# Shaping a minibinder for an MPN family protein

An arginine stands on one of the target's strands, a charged landmark beside a patch of valine, leucine and isoleucine. The target is a Mov34/MPN/PAD-1 family protein from Herminiimonas, possibly just one domain of it, and our binder has 74 residues.

The target sequence: MTALHRWMWHWSDLDVTLYVHTSVASFFENHRQEQGGHERGGQLFVDVTRPNGLWLVEATGPHLNDKSGPTWLEMDLKRCREEIEEANARGLRLIGYWHSHPEHVPALSGQDIKSLTKFSQRNTHQLPNPLAVIVGRSLSPEGIRAWIYQKRKALLAEHIEQNDGQNKF

The starting binder: MSKVQKMVEGYLFIFADNYSDDDFDPKMVKRFLKAAEEAADDPEEKKKIQELQAKPDTYSFEEFLKKLKEAFGL

Modelled complex:
């Protein structure tokens, strides 16, 4: 039986839990930054109609019109608007952004916070509490981390594994 | 906390502080309320959802969010 989520992110300070759908978890795992490569990124969308809480169900990929370097990313405004419109038509809503980092265990820097603010300001919506997911190179759970940016503070999520690894008859 | 309470909290996390009037879509509100009704195990919660379903076209989105908060103590 295939589980619908791979892990959860929980912010105890906000009492917010985000279920990470298996397709999105796999997407992050397949988009680690290559050695010597540029940052890649995209947008993140949630489905509010699922039971038990808020679900992260879609991540958009890198786009040819994006600009990037080894430690920075500027997403193309037109693709961002089109992605939001298409997702909204399917009942999904923008919650934030992801991008890759060259290090193994990612940390959110002051430059990442500035980029999140800029990404938020580029959309037709004001996104005052954006989700930031950073994909590092480590294969451990700490290699993909999530923050919610609120009131100029970045709050790191606790990673909670799906509880289905026990062997039973 | 019930499945419906968790759904409502998630919905409000997305919309209450991030709403734009241009994002209002009555079809999405109907989808959300239908999903919440199907998830409801508690008859009182189901009744609250059904009452909200009866009036979605007469509320502005701000009024809908206010009523949703009131119904679930948020």

Every structure and every shift in binding here is computed, and none is measured. Each step alters the best design so far, which we call the reference.

## 1. Lys6 to Glu

We begin in the binder's first helix, changing Lys6, which rests against the target's Asn52, to Glu. Per the run, this appears to compromise predicted binding, so the starting design remains the reference.

Glu6 still meets Asn52, so the contacts don't explain the loss. Reversing the charge may be the trouble.

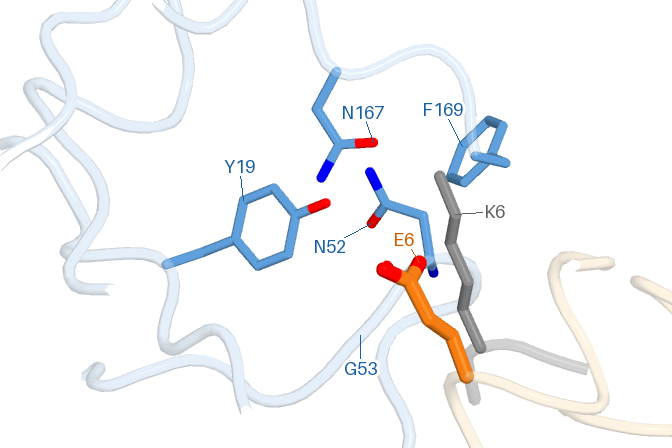
Lys6 to Glu near the target's Asn52 and Phe169, with the old side chain gray, the new one orange and target residues blue. Only one of the repeated predictions is pictured each time, with dashes for its possible hydrogen bonds; the text follows the consensus of the predictions, so the two can differ.

## 2. Lys3 to Phe

One turn earlier, the binder's Lys3 only grazes Asn52, and we change it to Phe. Relative to the reference, this makes a poorer predicted binder, and we keep Lys.

The ring settles against Asn52, and the binder's Asp25 gains a salt bridge to the target's Arg93. More contact is evidently not enough, perhaps because an aromatic ring offers little to a polar amide.

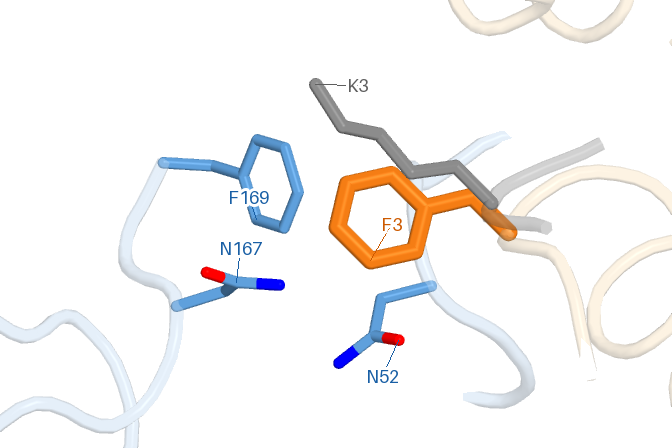
Lys3 to Phe, beside the target's Asn52.

## 3. Ile14 to Phe and Asp25 to Ser

The binder's Ile14, in the first helix, nestles among the target's Val46, Val48, Leu54, Arg93 and Ile95. It becomes Phe, while Asp25, a loop residue with no steady partner, becomes Ser. Following these changes, the target is expected to be bound far worse, and both are dropped.

No reliable complex emerges. A ring probably overfills the hydrophobic patch, though we cannot separate the two changes.

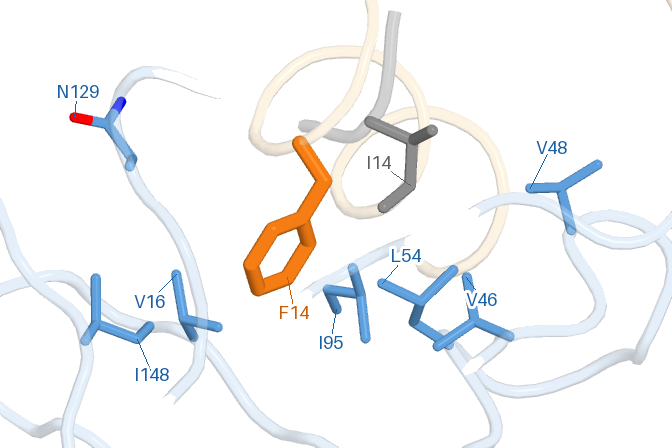
Ile14 to Phe, among the target's Val46, Val48, Leu54 and Ile95.

## 4. Met7 to Leu and Ile14 to Leu

The binder's Met7 lies along the target's loop at Thr49, Arg50 and Pro51. We change it to Leu, and do the same to Ile14 in the hydrophobic patch. The pair appears to compromise predicted binding severely, and the reference stands.

Leu7 keeps its neighbors, while Leu14 loses Leu54. Leucine branches farther from the backbone than isoleucine, so shape may matter here, although losing methionine's flexibility could also contribute.

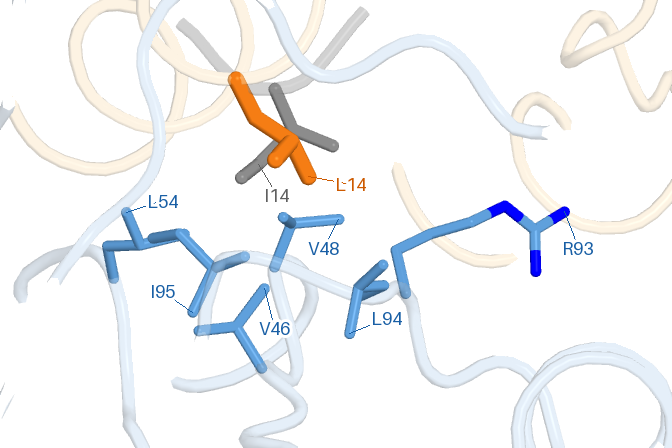
Ile14 to Leu, with the target's Val46, Val48, Leu54, Arg93 and Ile95.

## 5. Lys3 to Tyr and Asn18 to Glu

Now the binder's Lys3, at the fringe of Asn52, becomes Tyr, and its loop residue Asn18, against the target's Pro128, becomes Glu. Relative to the reference, the result is a poorer binder in the prediction, and we keep neither change.

Tyr3 reaches Pro51 and Asn52, Glu18 adds the target's Thr124, and the Asp25 salt bridge appears again. But the binder's Ile14 loses Val48, and its Phe15 loses Arg93. Gains at the edges may be unseating the center.

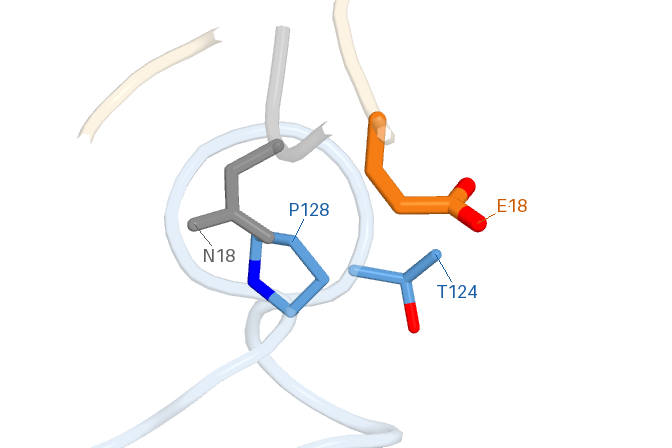
Asn18 to Glu near the target's Thr124 and Pro128, with the old binder laid onto the new pose.

## 6. Gly10 to Phe

The binder's Gly10, in the first helix, just brushes the target's Leu54. We change it to Phe. Following this, modelled binding is far worse, so Gly stays.

The variant finds no dependable placement. Having no side chain probably lets the helix lie close to the target, leaving no room for a ring.

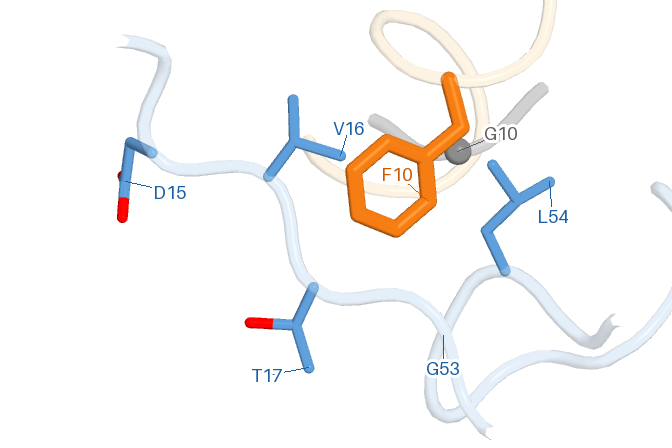
Gly10 to Phe, near the target's Val16, Gly53 and Leu54.

## 7. Asp23 to Thr and Phe32 to Thr

The binder's loop residue Asp23 skims the target's Arg93 and His125, while Phe32, in the second helix, leans on Val48. Both become Thr. Per the run, predicted binding appears to suffer badly, and the pair is discarded.

The complex is too uncertain to read. Removing a large hydrophobic side chain could weaken both the interface and the binder's own core, but the lost charge may also count.

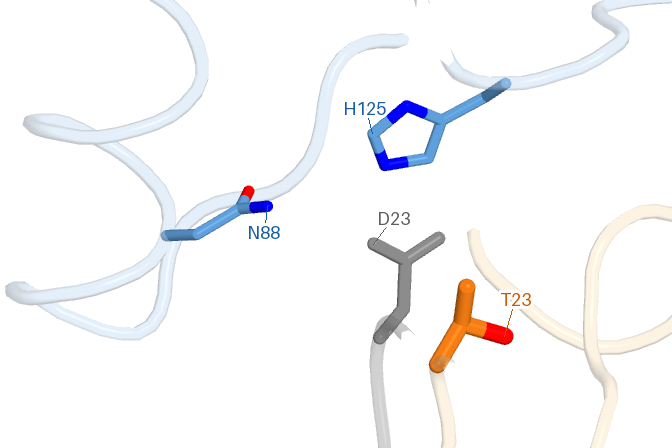
Asp23 to Thr near the target's Asn88 and His125, with the variant laid onto the earlier design's pose.

## 8. Lys3 to Ser

We return to the binder's Lys3, with its glancing touch on Asn52, and change it to Ser. This makes a better predicted binder, which becomes the reference.

Ser3 sits against Asn52 and hydrogen bonds to both its side chain and its backbone. A short polar residue seems to suit this loop in a way the rings did not.

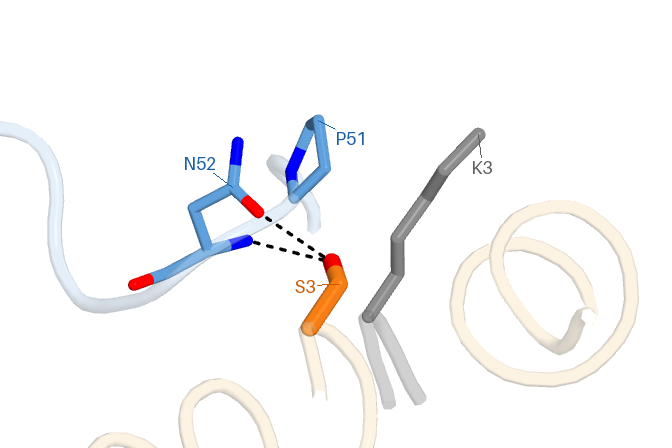
Lys3 to Ser, beside the target's Pro51 and Asn52.

## 9. Met28 to Leu

In the second helix, the binder's Met28 rests on the target's Gly91. We change it to Leu. Following this, the target is expected to be bound better, so Leu28 joins Ser3 in the reference.

Leu28 keeps Gly91 and adds Val48, plausibly extending the hydrophobic cover. The Asp25 salt bridge to Arg93 also forms, but we have seen it in poorer variants, so it is no guarantee.

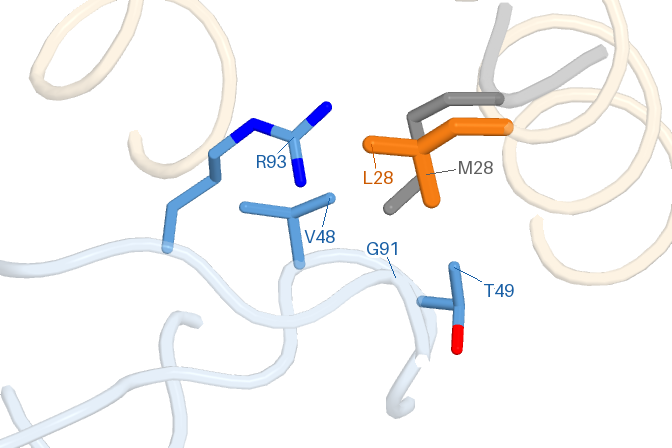
Met28 to Leu, with the target's Val48, Thr49, Gly91 and Arg93.

## 10. Ala16 to Gly

The binder's Ala16, in the first helix, has no lasting contact with the target, and we change it to Gly. Per the run, this appears to be about neutral for predicted binding, and the reference keeps Ala.

Gly16 has no steady partner either, which probably explains the indifference.

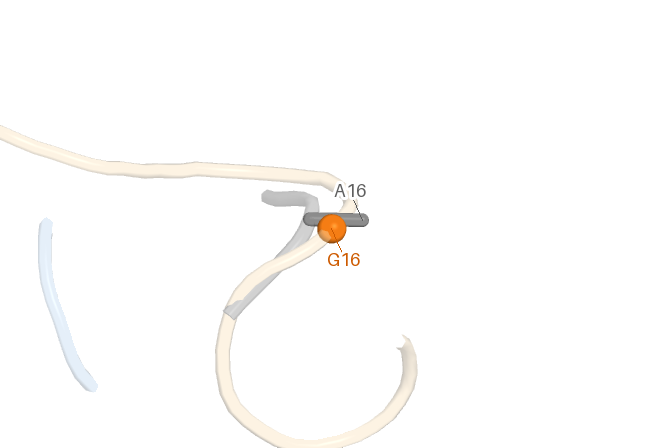
Ala16 to Gly, with no target residue close enough to draw.

## 11. Leu28 to Phe and Arg31 to Tyr

The binder's Leu28, against Val48 and Gly91, becomes Phe. One turn along, Arg31, lightly touching the target's Thr49, Arg90 and Gly91, becomes Tyr. Relative to the reference, the pair makes a poorer modelled binder, and we set it aside.

Phe28 adds Thr49 and Arg93, Tyr31 lies on Thr49, and the binder's Phe13 and Phe32 gain Leu54 and Thr49, respectively. Yet the Asp25 salt bridge is lost. The added bulk may disturb the arrangement around Arg93, though neither ring can be singled out.

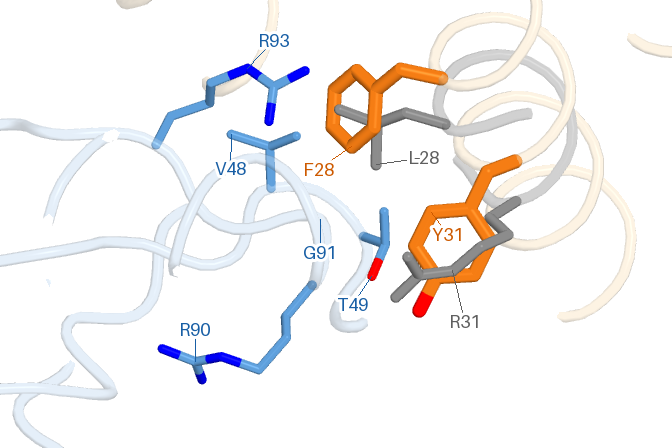
Leu28 to Phe and Arg31 to Tyr, with the target's Val48, Thr49, Arg90, Gly91 and Arg93.

## 12. Phe15 to Trp and Phe32 to Ser

The binder's Phe15 contacts Val48 and Arg93 from the first helix, while Phe32 now only grazes Val48 and Thr49. We change them to Trp and Ser, respectively. Following this, predicted binding is far worse, and both phenylalanines stay.

No trustworthy complex forms. Both variants with a small polar residue at position 32 fare badly, hinting that its ring supports the fold, but each carries another change.

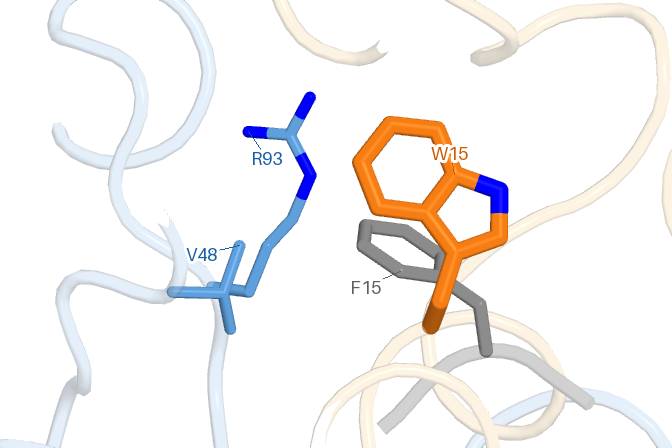
Phe15 to Trp, beside the target's Val48 and Arg93.

## 13. Lys6 to Arg and Ile14 to Val

In the current reference, the binder's Lys6 touches Asn52 and the target's terminal Phe169, hydrogen bonding to the latter's backbone. It becomes Arg, while Ile14, in the hydrophobic patch, becomes Val. The pair appears to boost predicted binding, and both enter the reference.

Arg6 keeps only Asn52. Val14 gives up Arg93 but holds Val46, Val48, Leu54 and Ile95. The binder's Phe13 gains Leu54, and its Asn18 gains the target's Leu127 and a backbone hydrogen bond to His125. Valine keeps isoleucine's early branch with less bulk, perhaps letting the helix settle, though Arg6 may share the credit.

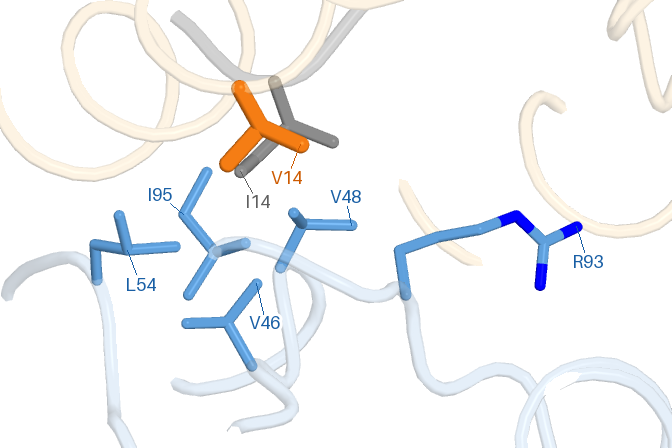
Ile14 to Val, with the target's Val46, Val48, Leu54, Arg93 and Ile95.

## 14. Tyr11 to Leu

The binder's Tyr11, in the first helix, lies against Val48, and we change it to Leu. This makes a poorer predicted binder, so Tyr stays.

Leu11 still touches Val48, but its neighbors shift. Phe13 trades Leu54 for the target's Asn129, Val14 loses Ile95, and Phe15 loses Val48. The tyrosine may help position the whole helix.

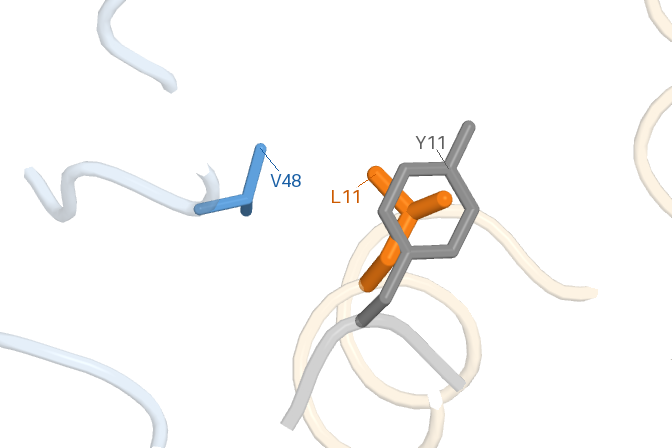
Tyr11 to Leu, beside the target's Val48.

## 15. Phe13 to Tyr

The binder's Phe13, on the same helix, sits among the target's Val16, Leu54, Ile95 and Ile148. We change it to Tyr. Following this, the target is expected to be bound worse, and we keep Phe.

Tyr13 hydrogen bonds to the backbone of Asn129 but leaves Leu54. Val14 trades Ile95 for Arg93, and Asn18 exchanges its hydrogen bonds to His125 and Asn129 for one to the target's Gln126. Accommodating the hydroxyl seems to cost more than it returns.

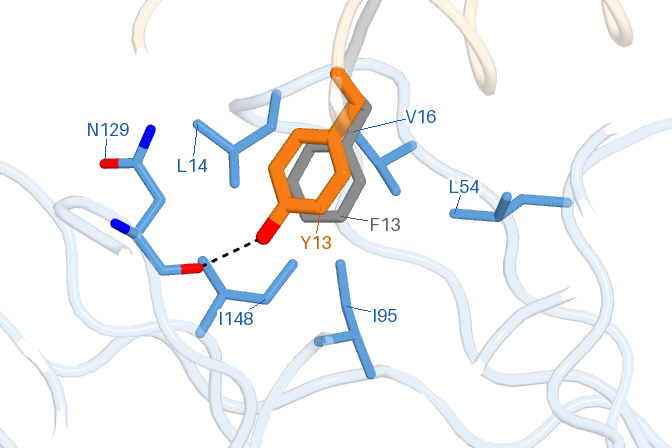
Phe13 to Tyr, with the target's Val16, Leu54, Ile95, Asn129 and Ile148.

## What this target wants

The best design comes from step 13 and carries Ser3, Arg6, Val14 and Leu28. Its interface is confidently modelled, and its predicted binding is far better than the starting design's.

The final binder: MSSVQRMVEGYLFVFADNYSDDDFDPKLVKRFLKAAEEAADDPEEKKKIQELQAKPDTYSFEEFLKKLKEAFGL

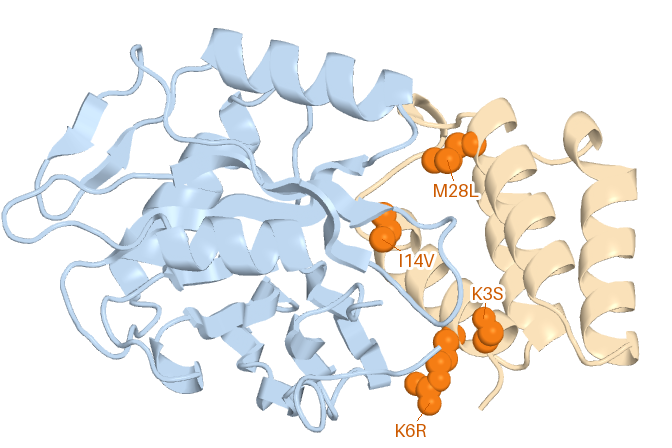
The final complex, with the target pale blue, the binder pale orange and side chains that differ from the start as orange spheres.

The predictions favor a snug hydrophobic center. The binder's Phe13 and a small, beta-branched residue at position 14 cover the target's patch around Leu54 and Ile95, with Gly10 apparently allowing a close approach. The binder's Tyr11, Phe15, Leu28 and Phe32 gather around Val48, and Met7 follows the adjoining loop.

At the rim, they favor a small hydrogen-bonding residue at binder position 3, facing Asn52, and a positive rather than negative side chain at position 6. The favored design also pairs its Asp25 with Arg93 and lays its Asn18 along the target's loop from His125 to Asn129.

They argue against rings at binder positions 3 and 10, a hydroxyl on Phe13, and Leu in place of Tyr11. Less certainly, since these changes came in pairs, they discourage Phe or Leu at 14, extra bulk at 15, 28 and 31, and small polar residues at 32. Throughout, they favor preserving the central fit over adding contacts at its expense.